A binder that meets a helix beside an exposed strand has to solve two chemical problems at once: covering nonpolar side chains, and giving polar groups partners as good as the water they lose. The target here, a TusA family sulfurtransferase from Magnetococcales, presented such a site to a nanobody. Every structure and binding outcome described below was computed, and none was measured.

The target sequence was: MADAFLDITDAVCPMTFVRVKLQLECMSPGSRLTIRLNGGEPLENIPLSLQEEGLRIESLTADGACHRLVVIC

The starting nanobody was: QVQLQESGGGLVQAGGSLRLSCAASGGTSSIQIMAWFRQAPGKAREFAAGIIIWNGETDYEDSVKGRFTISRDNAKNTMYLQMNSLKPEDTAVYYCAAAEKYEAGRIYEEDLYDYWGKGTQVTVSS

Computed backbone of the complex, before any changes:
């Protein structure tokens, strides 16, 4: 399966980023990972950290009190 | 609800400079992009400059590159547009805009933006 969904709204730093990285390790290049994350620290850090590692951020949108981040592997 | 208020417009001679400000208030924590659009007399409103909140990257319409600089003061929720080397062709109403979503490649699209200011007039005389 190429595309995946990960909800990290029940996690806190540093487990939020650890869970994202573990999920990405299981995915094929070019696949989309959709991540549901809380505002605050996760929103401030996860998109930037993934971009700094060379991943492409495709979108970041509001999802009620949370956010949806789509990253290309 | 997000509210945007522009200031800093006015009349300036060609070659001069202006600095526009856009103060954002309300539920601003969900904003992912802020931008300036402009509408010259008799023309469609078009993208001039934008800034992506989550990574700080900026982009500019080709005709303003090197002359305009967009920036943001995170502490004050205020965006700025420094406009140098102004030309009569820059005469327009300048609008502050904000979007709750970031989508790669769409920062210049008017339809992406959810919130708009009332606009501030910039007039550049020769």
């Amino acid at each position: 399966m190429a595309d995946a969904f990960l909800d990290i709204t029940d996690a806190v730093c540093p487990m939020t980023f650890v869970r994202v990285k573990l999920q990405l390790e299981c995915m094929s290049p070019g696949s989309r990972l959709t991540i549901r994350l809380n505002g605050g620290e996760p929103l401030e850090n996860i998109p930037l950290s993934l971009q700094e590692e060379g991943l492409r951020i495709e979108s970041l949108t509001a999802d009620g009190a949370c956010h949806r981040l789509v990253v290309i592997c | 609800q997000v509210q945007l208020q522009e200031s800093g417009g006015g009349l300036v001679q060609a070659g001069g400079s202006l600095r526009l400000s856009c103060a954002a208030s309300g539920g601003t924590s969900s904003i992912q992009i802020m931008a300036w659009f402009r509408q010259a007399p008799g023309k469609a409103r078009e993208f001039a400059a934008g800034i992506i909140i989550w990574n700080g990257e900026t982009d500019y319409e080709d005709s303003v590159k090197g002359r305009f600089t967009i920036s943001r003061d995170n502490a004050k929720n205020t965006m700025y547009l420094q406009m140098n080397s102004l030309k009569p062709e820059d005469t327009a109403v300048y609008y502050c805009a904000a979007a709750e979503k970031y989508e790669a490649g769409r920062i210049y699209e008017e339809d992406l933006y959810d919130y708009w200011g009332k606009g501030t007039q910039v007039t550049v005389s020769s």

Residues are numbered sequentially along each chain, without an antibody numbering scheme. All mutations were in the nanobody, and each variant was made from, and compared with, the best design so far.

The first variant combined W to R at position 54, in CDR2, with Y to F at position 102, in CDR3. W54 had rested against target P47, L48, Q51, I57 and L60, while Y102 had touched target I57 and S59 and shared a backbone hydrogen bond with L60. Predicted affinity fell sharply, and no reliable binding arrangement emerged. A charge on that largely nonpolar patch was plausibly costly, although the lost tyrosine hydroxyl may also have mattered.

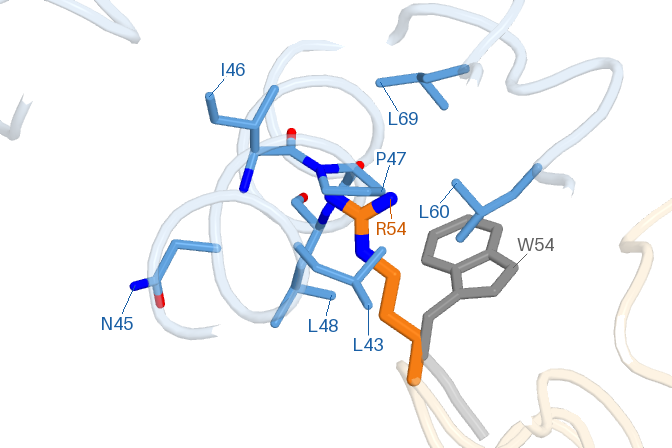
W to R at position 54, overlaid on the earlier pose near target P47, L48 and L60, with the old side chain gray, the new one orange and target residues blue. Each close-up shows one of several predicted models, with close polar atoms joined by dashes; the description keeps to bonds found in a majority of the models.

Y to M at position 102 replaced the ring beside target I57 and S59 with a flexible, nonpolar chain. The calculation strongly disfavored it. The nanobody could not be placed with confidence, suggesting that nonpolar character alone could not stand in for tyrosine.

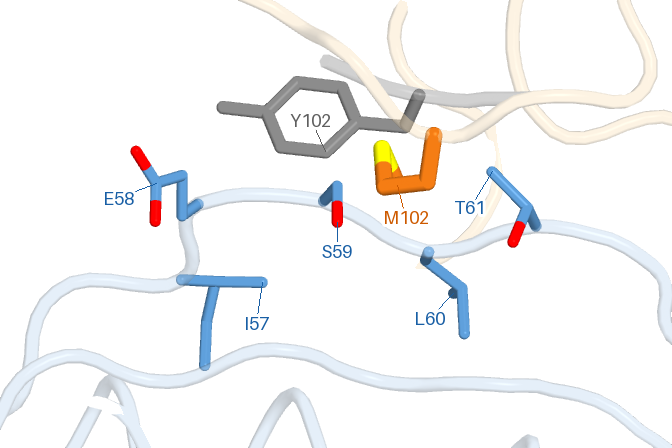
Y to M at position 102, overlaid on the earlier pose beside target I57, S59 and L60.

Y to R at position 102 offered the same target residues a long, positively charged side chain. This was expected to reduce affinity greatly, and no dependable complex was found. Arginine has a flat end and donates hydrogen bonds, but its charge and flexibility probably made it a poor substitute.

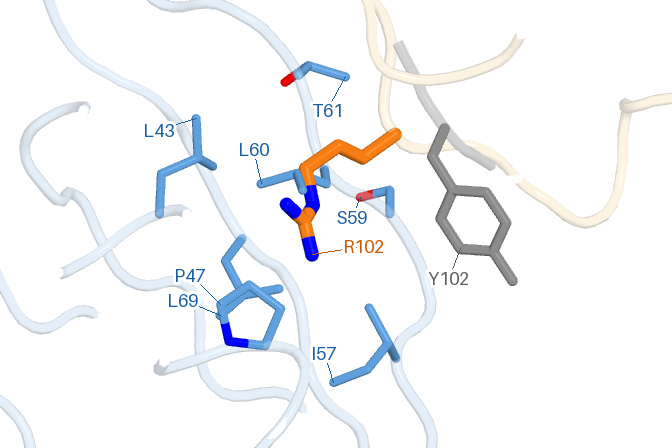
Y to R at position 102, overlaid on the earlier pose near target I57, S59 and L60.

In CDR1, Q to L at position 32 exchanged an amide lying against target L60 for a hydrocarbon. Predicted affinity decreased. L32 still touched L60, but the nanobody's W54 lost contact with target L48, so the branched side chain may have shifted the fit of the neighboring loop.

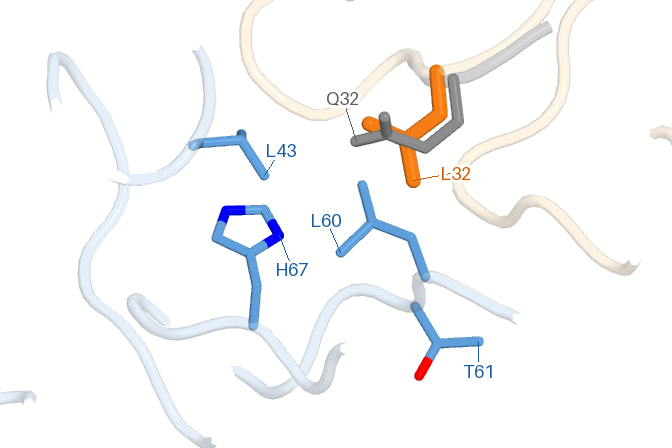
Q to L at position 32, with target L43, L60, T61 and H67.

The next variant paired S to H at position 29, in CDR1, with E to Y at position 100, in CDR3. S29 had no lasting contact, and E100 only grazed target L60, T61 and A62. The pair was predicted to be harmless but no real help, and was not kept. H29 brushed target H67, Y100 formed a backbone hydrogen bond with target A62, and the nanobody's Q32 gained a hydrogen bond to H67. These added bonds did not explain the unchanged result.

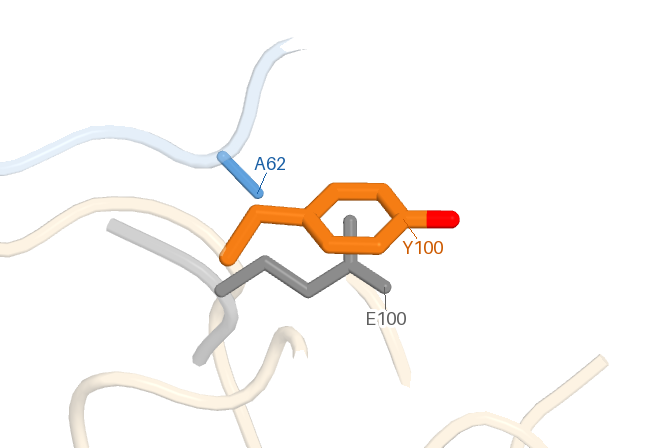
E to Y at position 100, with target A62.

A to E at position 104 lengthened a CDR3 residue that lay against target E58 and shared a backbone hydrogen bond with it. Predicted affinity rose, and this became the best design so far. E104 kept both contacts and added a salt bridge to target R56. An acid beside E58 might seem repulsive, but glutamate was long enough to reach the nearby positive charge, which likely explained the gain.

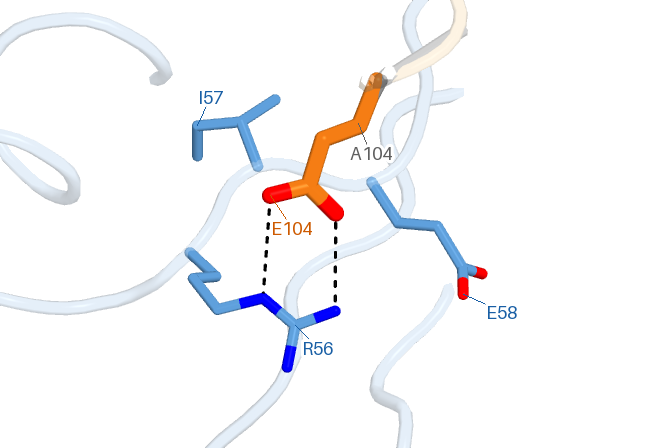
A to E at position 104, with target R56, I57 and E58.

On that background came E to G at position 103 and E to L at position 104. E103 had lightly touched target E58 and S59, while E104 held the bridge to R56. The combination was predicted to be very harmful and left the binding position uncertain. Leucine cannot form a salt bridge, and glycine may have loosened the loop, so either could have been responsible.

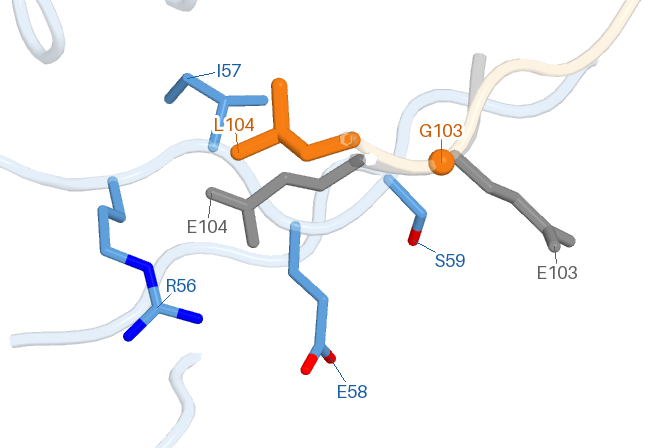
E to G at position 103 and E to L at position 104, overlaid on the earlier pose along target R56 to S59.

S to A at position 29 was tried with Y to I at position 102. By now S29 grazed target L43, and Y102 lay against target I57, S59 and L60, retaining its backbone bond. Predicted affinity dropped steeply, with no trustworthy complex to inspect. Isoleucine branches close to the backbone and probably could not mimic a flat ring, though its effect was not isolated.

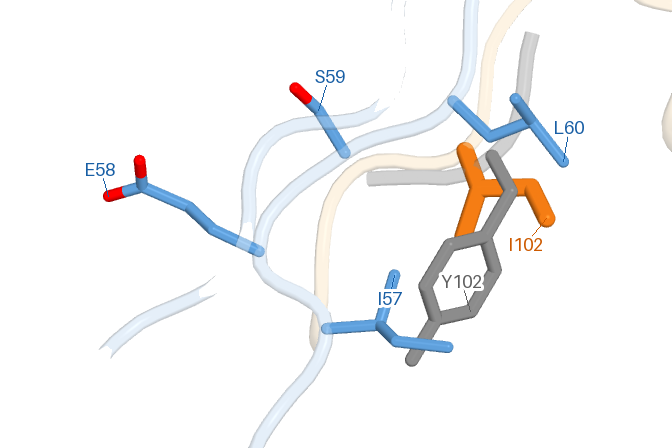
Y to I at position 102, with target I57 to L60.

Another variant joined Y to E at position 102 with E to I at position 104, replacing both the ring against the target strand and the partner of target R56. It was heavily disfavored by the calculation, which found no convincing placement. Ring packing and charge pairing were presumably lost together.

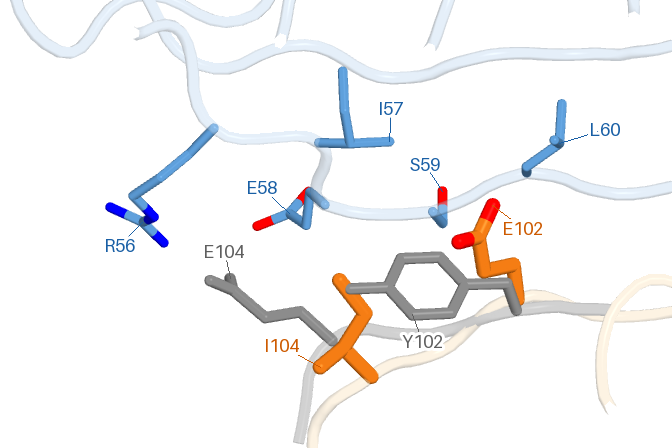
Y to E at position 102 and E to I at position 104, overlaid on the earlier pose along target R56 to L60.

Y to S at position 102 kept a hydroxyl while removing the ring that met target I57, S59 and L60. A large decrease in predicted affinity followed, and the complex was poorly defined. Serine has the same backbone groups for bonding to L60, but was probably too small to supply the packing around that bond.

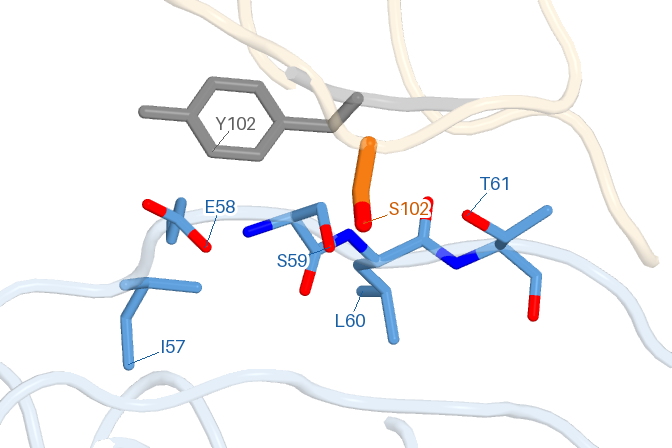
Y to S at position 102, overlaid on the earlier pose along target I57 to T61.

Back in CDR1, S to T at position 29 accompanied Q to H at position 32. S29 had skimmed target L43, and Q32 had leaned on target L60. The pair was expected to enhance affinity, and both joined E104 in the best design so far. T29 only brushed target H67, whereas H32 nestled among L43, L60, T61 and H67 and hydrogen bonded to H67. The nanobody's N55 lost its hydrogen bond to target Q51. Histidine's flat, polar ring seemed the likelier contributor, but neither mutation was tested alone.

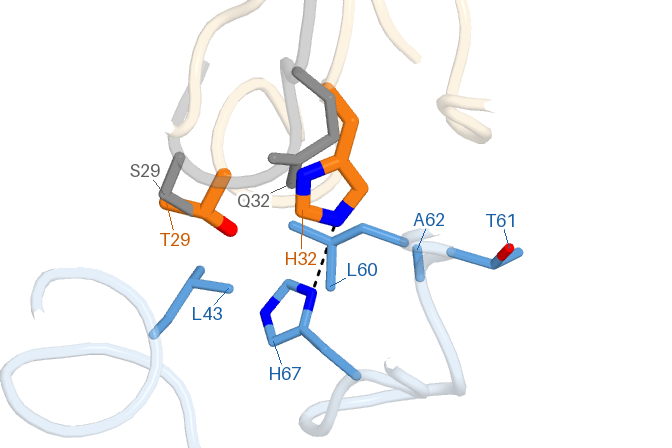
S to T at position 29 and Q to H at position 32, with target L43, L60, T61 and H67.

S to P at position 30 was then combined with K to I at position 101. S30 had marginal contact with target A62, and K101 rested on target T61. Predicted affinity fell. P30 settled against target L43 and H67, I101 still touched T61, and the nanobody's N55 and E57 gained hydrogen bonds to target Q51. However, H32 lost its contacts with T61 and H67, including the hydrogen bond. Proline may have gained its contacts at the expense of a more useful neighbor.

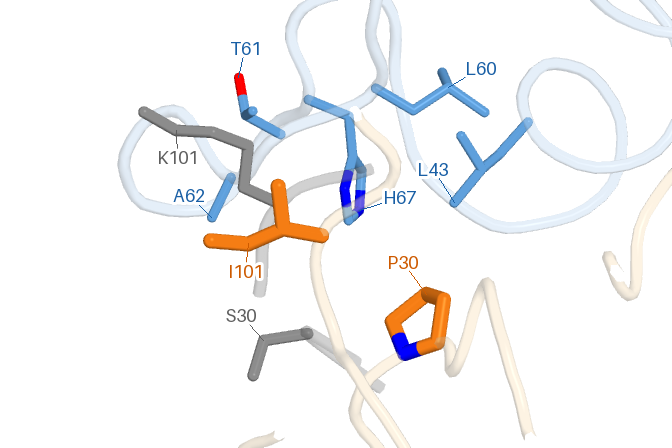
S to P at position 30 and K to I at position 101, with target L43, T61, A62 and H67.

S to T at position 30 came with Y to D at position 102, altering one residue that grazed target A62 and another that covered target I57, S59 and L60. The calculation strongly disfavored the pair and gave no reliable structure for the complex. A short, charged aspartate probably could not replace the ring's broad surface, while threonine's share remained unknown.

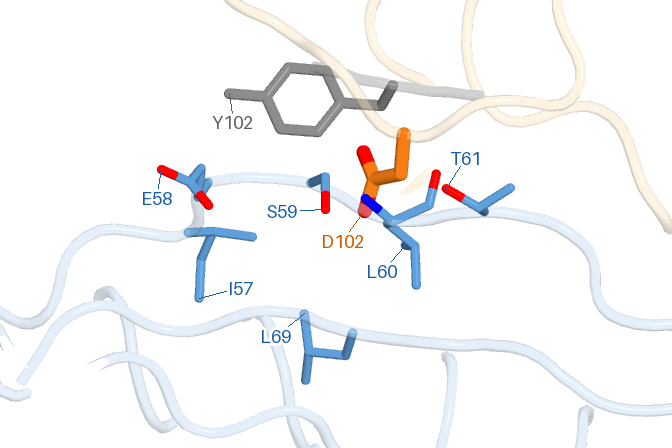
Y to D at position 102, overlaid on the earlier pose near target I57, S59 and L60.

E to H at position 100 and Y to Q at position 102 changed two residues whose backbones now bonded to target A62 and L60, respectively. Affinity was predicted to decrease greatly, and the new contacts could not be established. Losing tyrosine was again the simplest explanation, although histidine could have contributed.

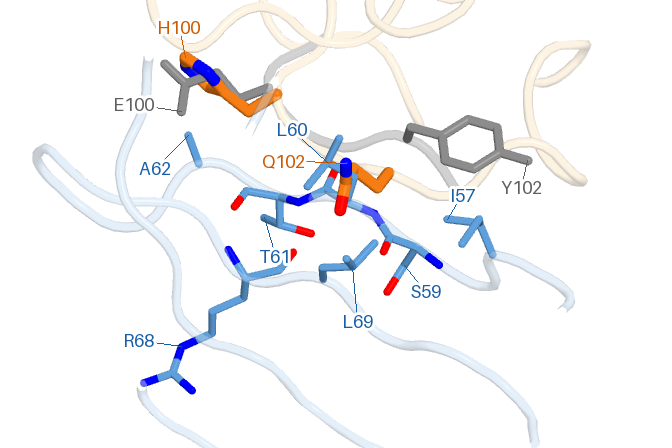
E to H at position 100 and Y to Q at position 102, overlaid on the earlier pose near target S59, L60 and A62.

T to S at position 29 restored the original serine, alongside N to G at position 55 in CDR2. T29 had just reached target H67, and N55 lightly touched target L48 and Q51. The variant was predicted to be harmful. S29 grazed target L43 and E44, and G55 stayed near L48 and Q51. In CDR3, Y102 gained contact with target E58 and E104 with R56, but E104 also approached the like charge of E58. Meanwhile H32 lost its hold on target T61 and H67. Changes at the rim had apparently shifted more central contacts.

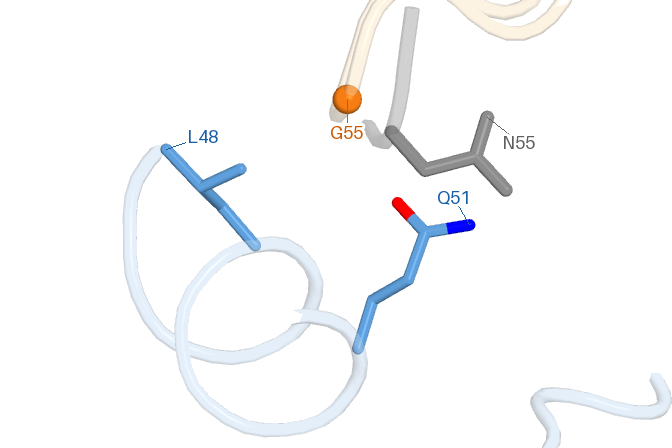
N to G at position 55, with the old nanobody overlaid on the new pose beside target L48 and Q51.

H to T at position 32 and E to S at position 104 put small hydroxyl side chains into two loops. H32 had contacted target L43, L60, T61 and H67, and E104 had engaged target R56 and E58. Predicted affinity fell a long way, leaving no credible binding arrangement. Both replacements were probably too short to reach all their former partners.

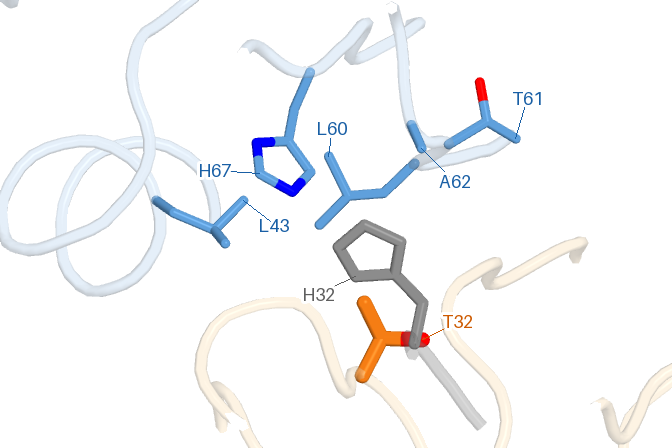
H to T at position 32, with target L43, L60, T61 and H67.

W to F at position 54 was paired with Y to G at position 108, in CDR3. W54 had covered target P47, L48, Q51, I57 and L60, whereas Y108 made no persistent contact. Predicted affinity increased, and both mutations were kept. F54 touched the same residues, G108 still had no steady partner, and the nanobody's N55 regained its hydrogen bond to target Q51. The smaller ring may have seated CDR2 better, or glycine may have helped indirectly by reshaping CDR3.

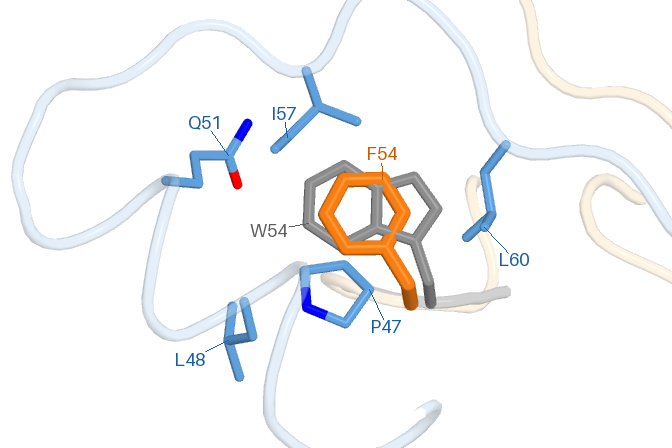
W to F at position 54, with target P47, L48, Q51, I57 and L60.

That variant was the best overall, carrying T29, H32, F54, E104 and G108. Its interface was modelled with confidence, and its predicted affinity was far above that of the starting nanobody.

Its sequence was: QVQLQESGGGLVQAGGSLRLSCAASGGTTSIHIMAWFRQAPGKAREFAAGIIIFNGETDYEDSVKGRFTISRDNAKNTMYLQMNSLKPEDTAVYYCAAAEKYEEGRIGEEDLYDYWGKGTQVTVSS

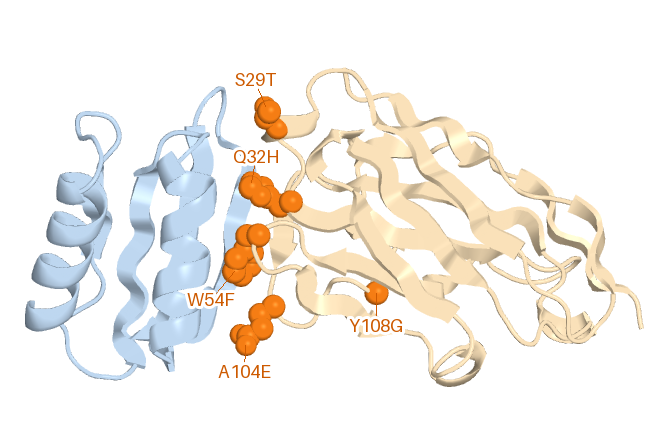
The whole final complex, with the target pale blue, the nanobody pale orange and side chains that differ from the start as orange spheres.

Against this target, the predictions favored a CDR3 running along the exposed strand, with nanobody positions 100, 102 and 104 making backbone hydrogen bonds to target A62, L60 and E58, and K101 resting on target T61. They favored tyrosine at 102 and, at 104, a glutamate able to reach target R56, the only gain traced to a single mutation. The preferred designs also had an aromatic ring at 54 over the patch around target P47, L48 and I57, an asparagine at 55 near target Q51, and a histidine at 32 that both packed and hydrogen bonded at target H67. H32 was favored together with T29, and F54 together with G108, so their separate worth remained open.

The predictions argued most strongly against replacing Y102: methionine, arginine and serine were each very unfavorable alone, as was every pair that removed it. They also disfavored leucine at 32, and combinations that put a charge at 54, removed the acid at 104, or drew H32 away from target T61 and H67, even when new contacts appeared elsewhere.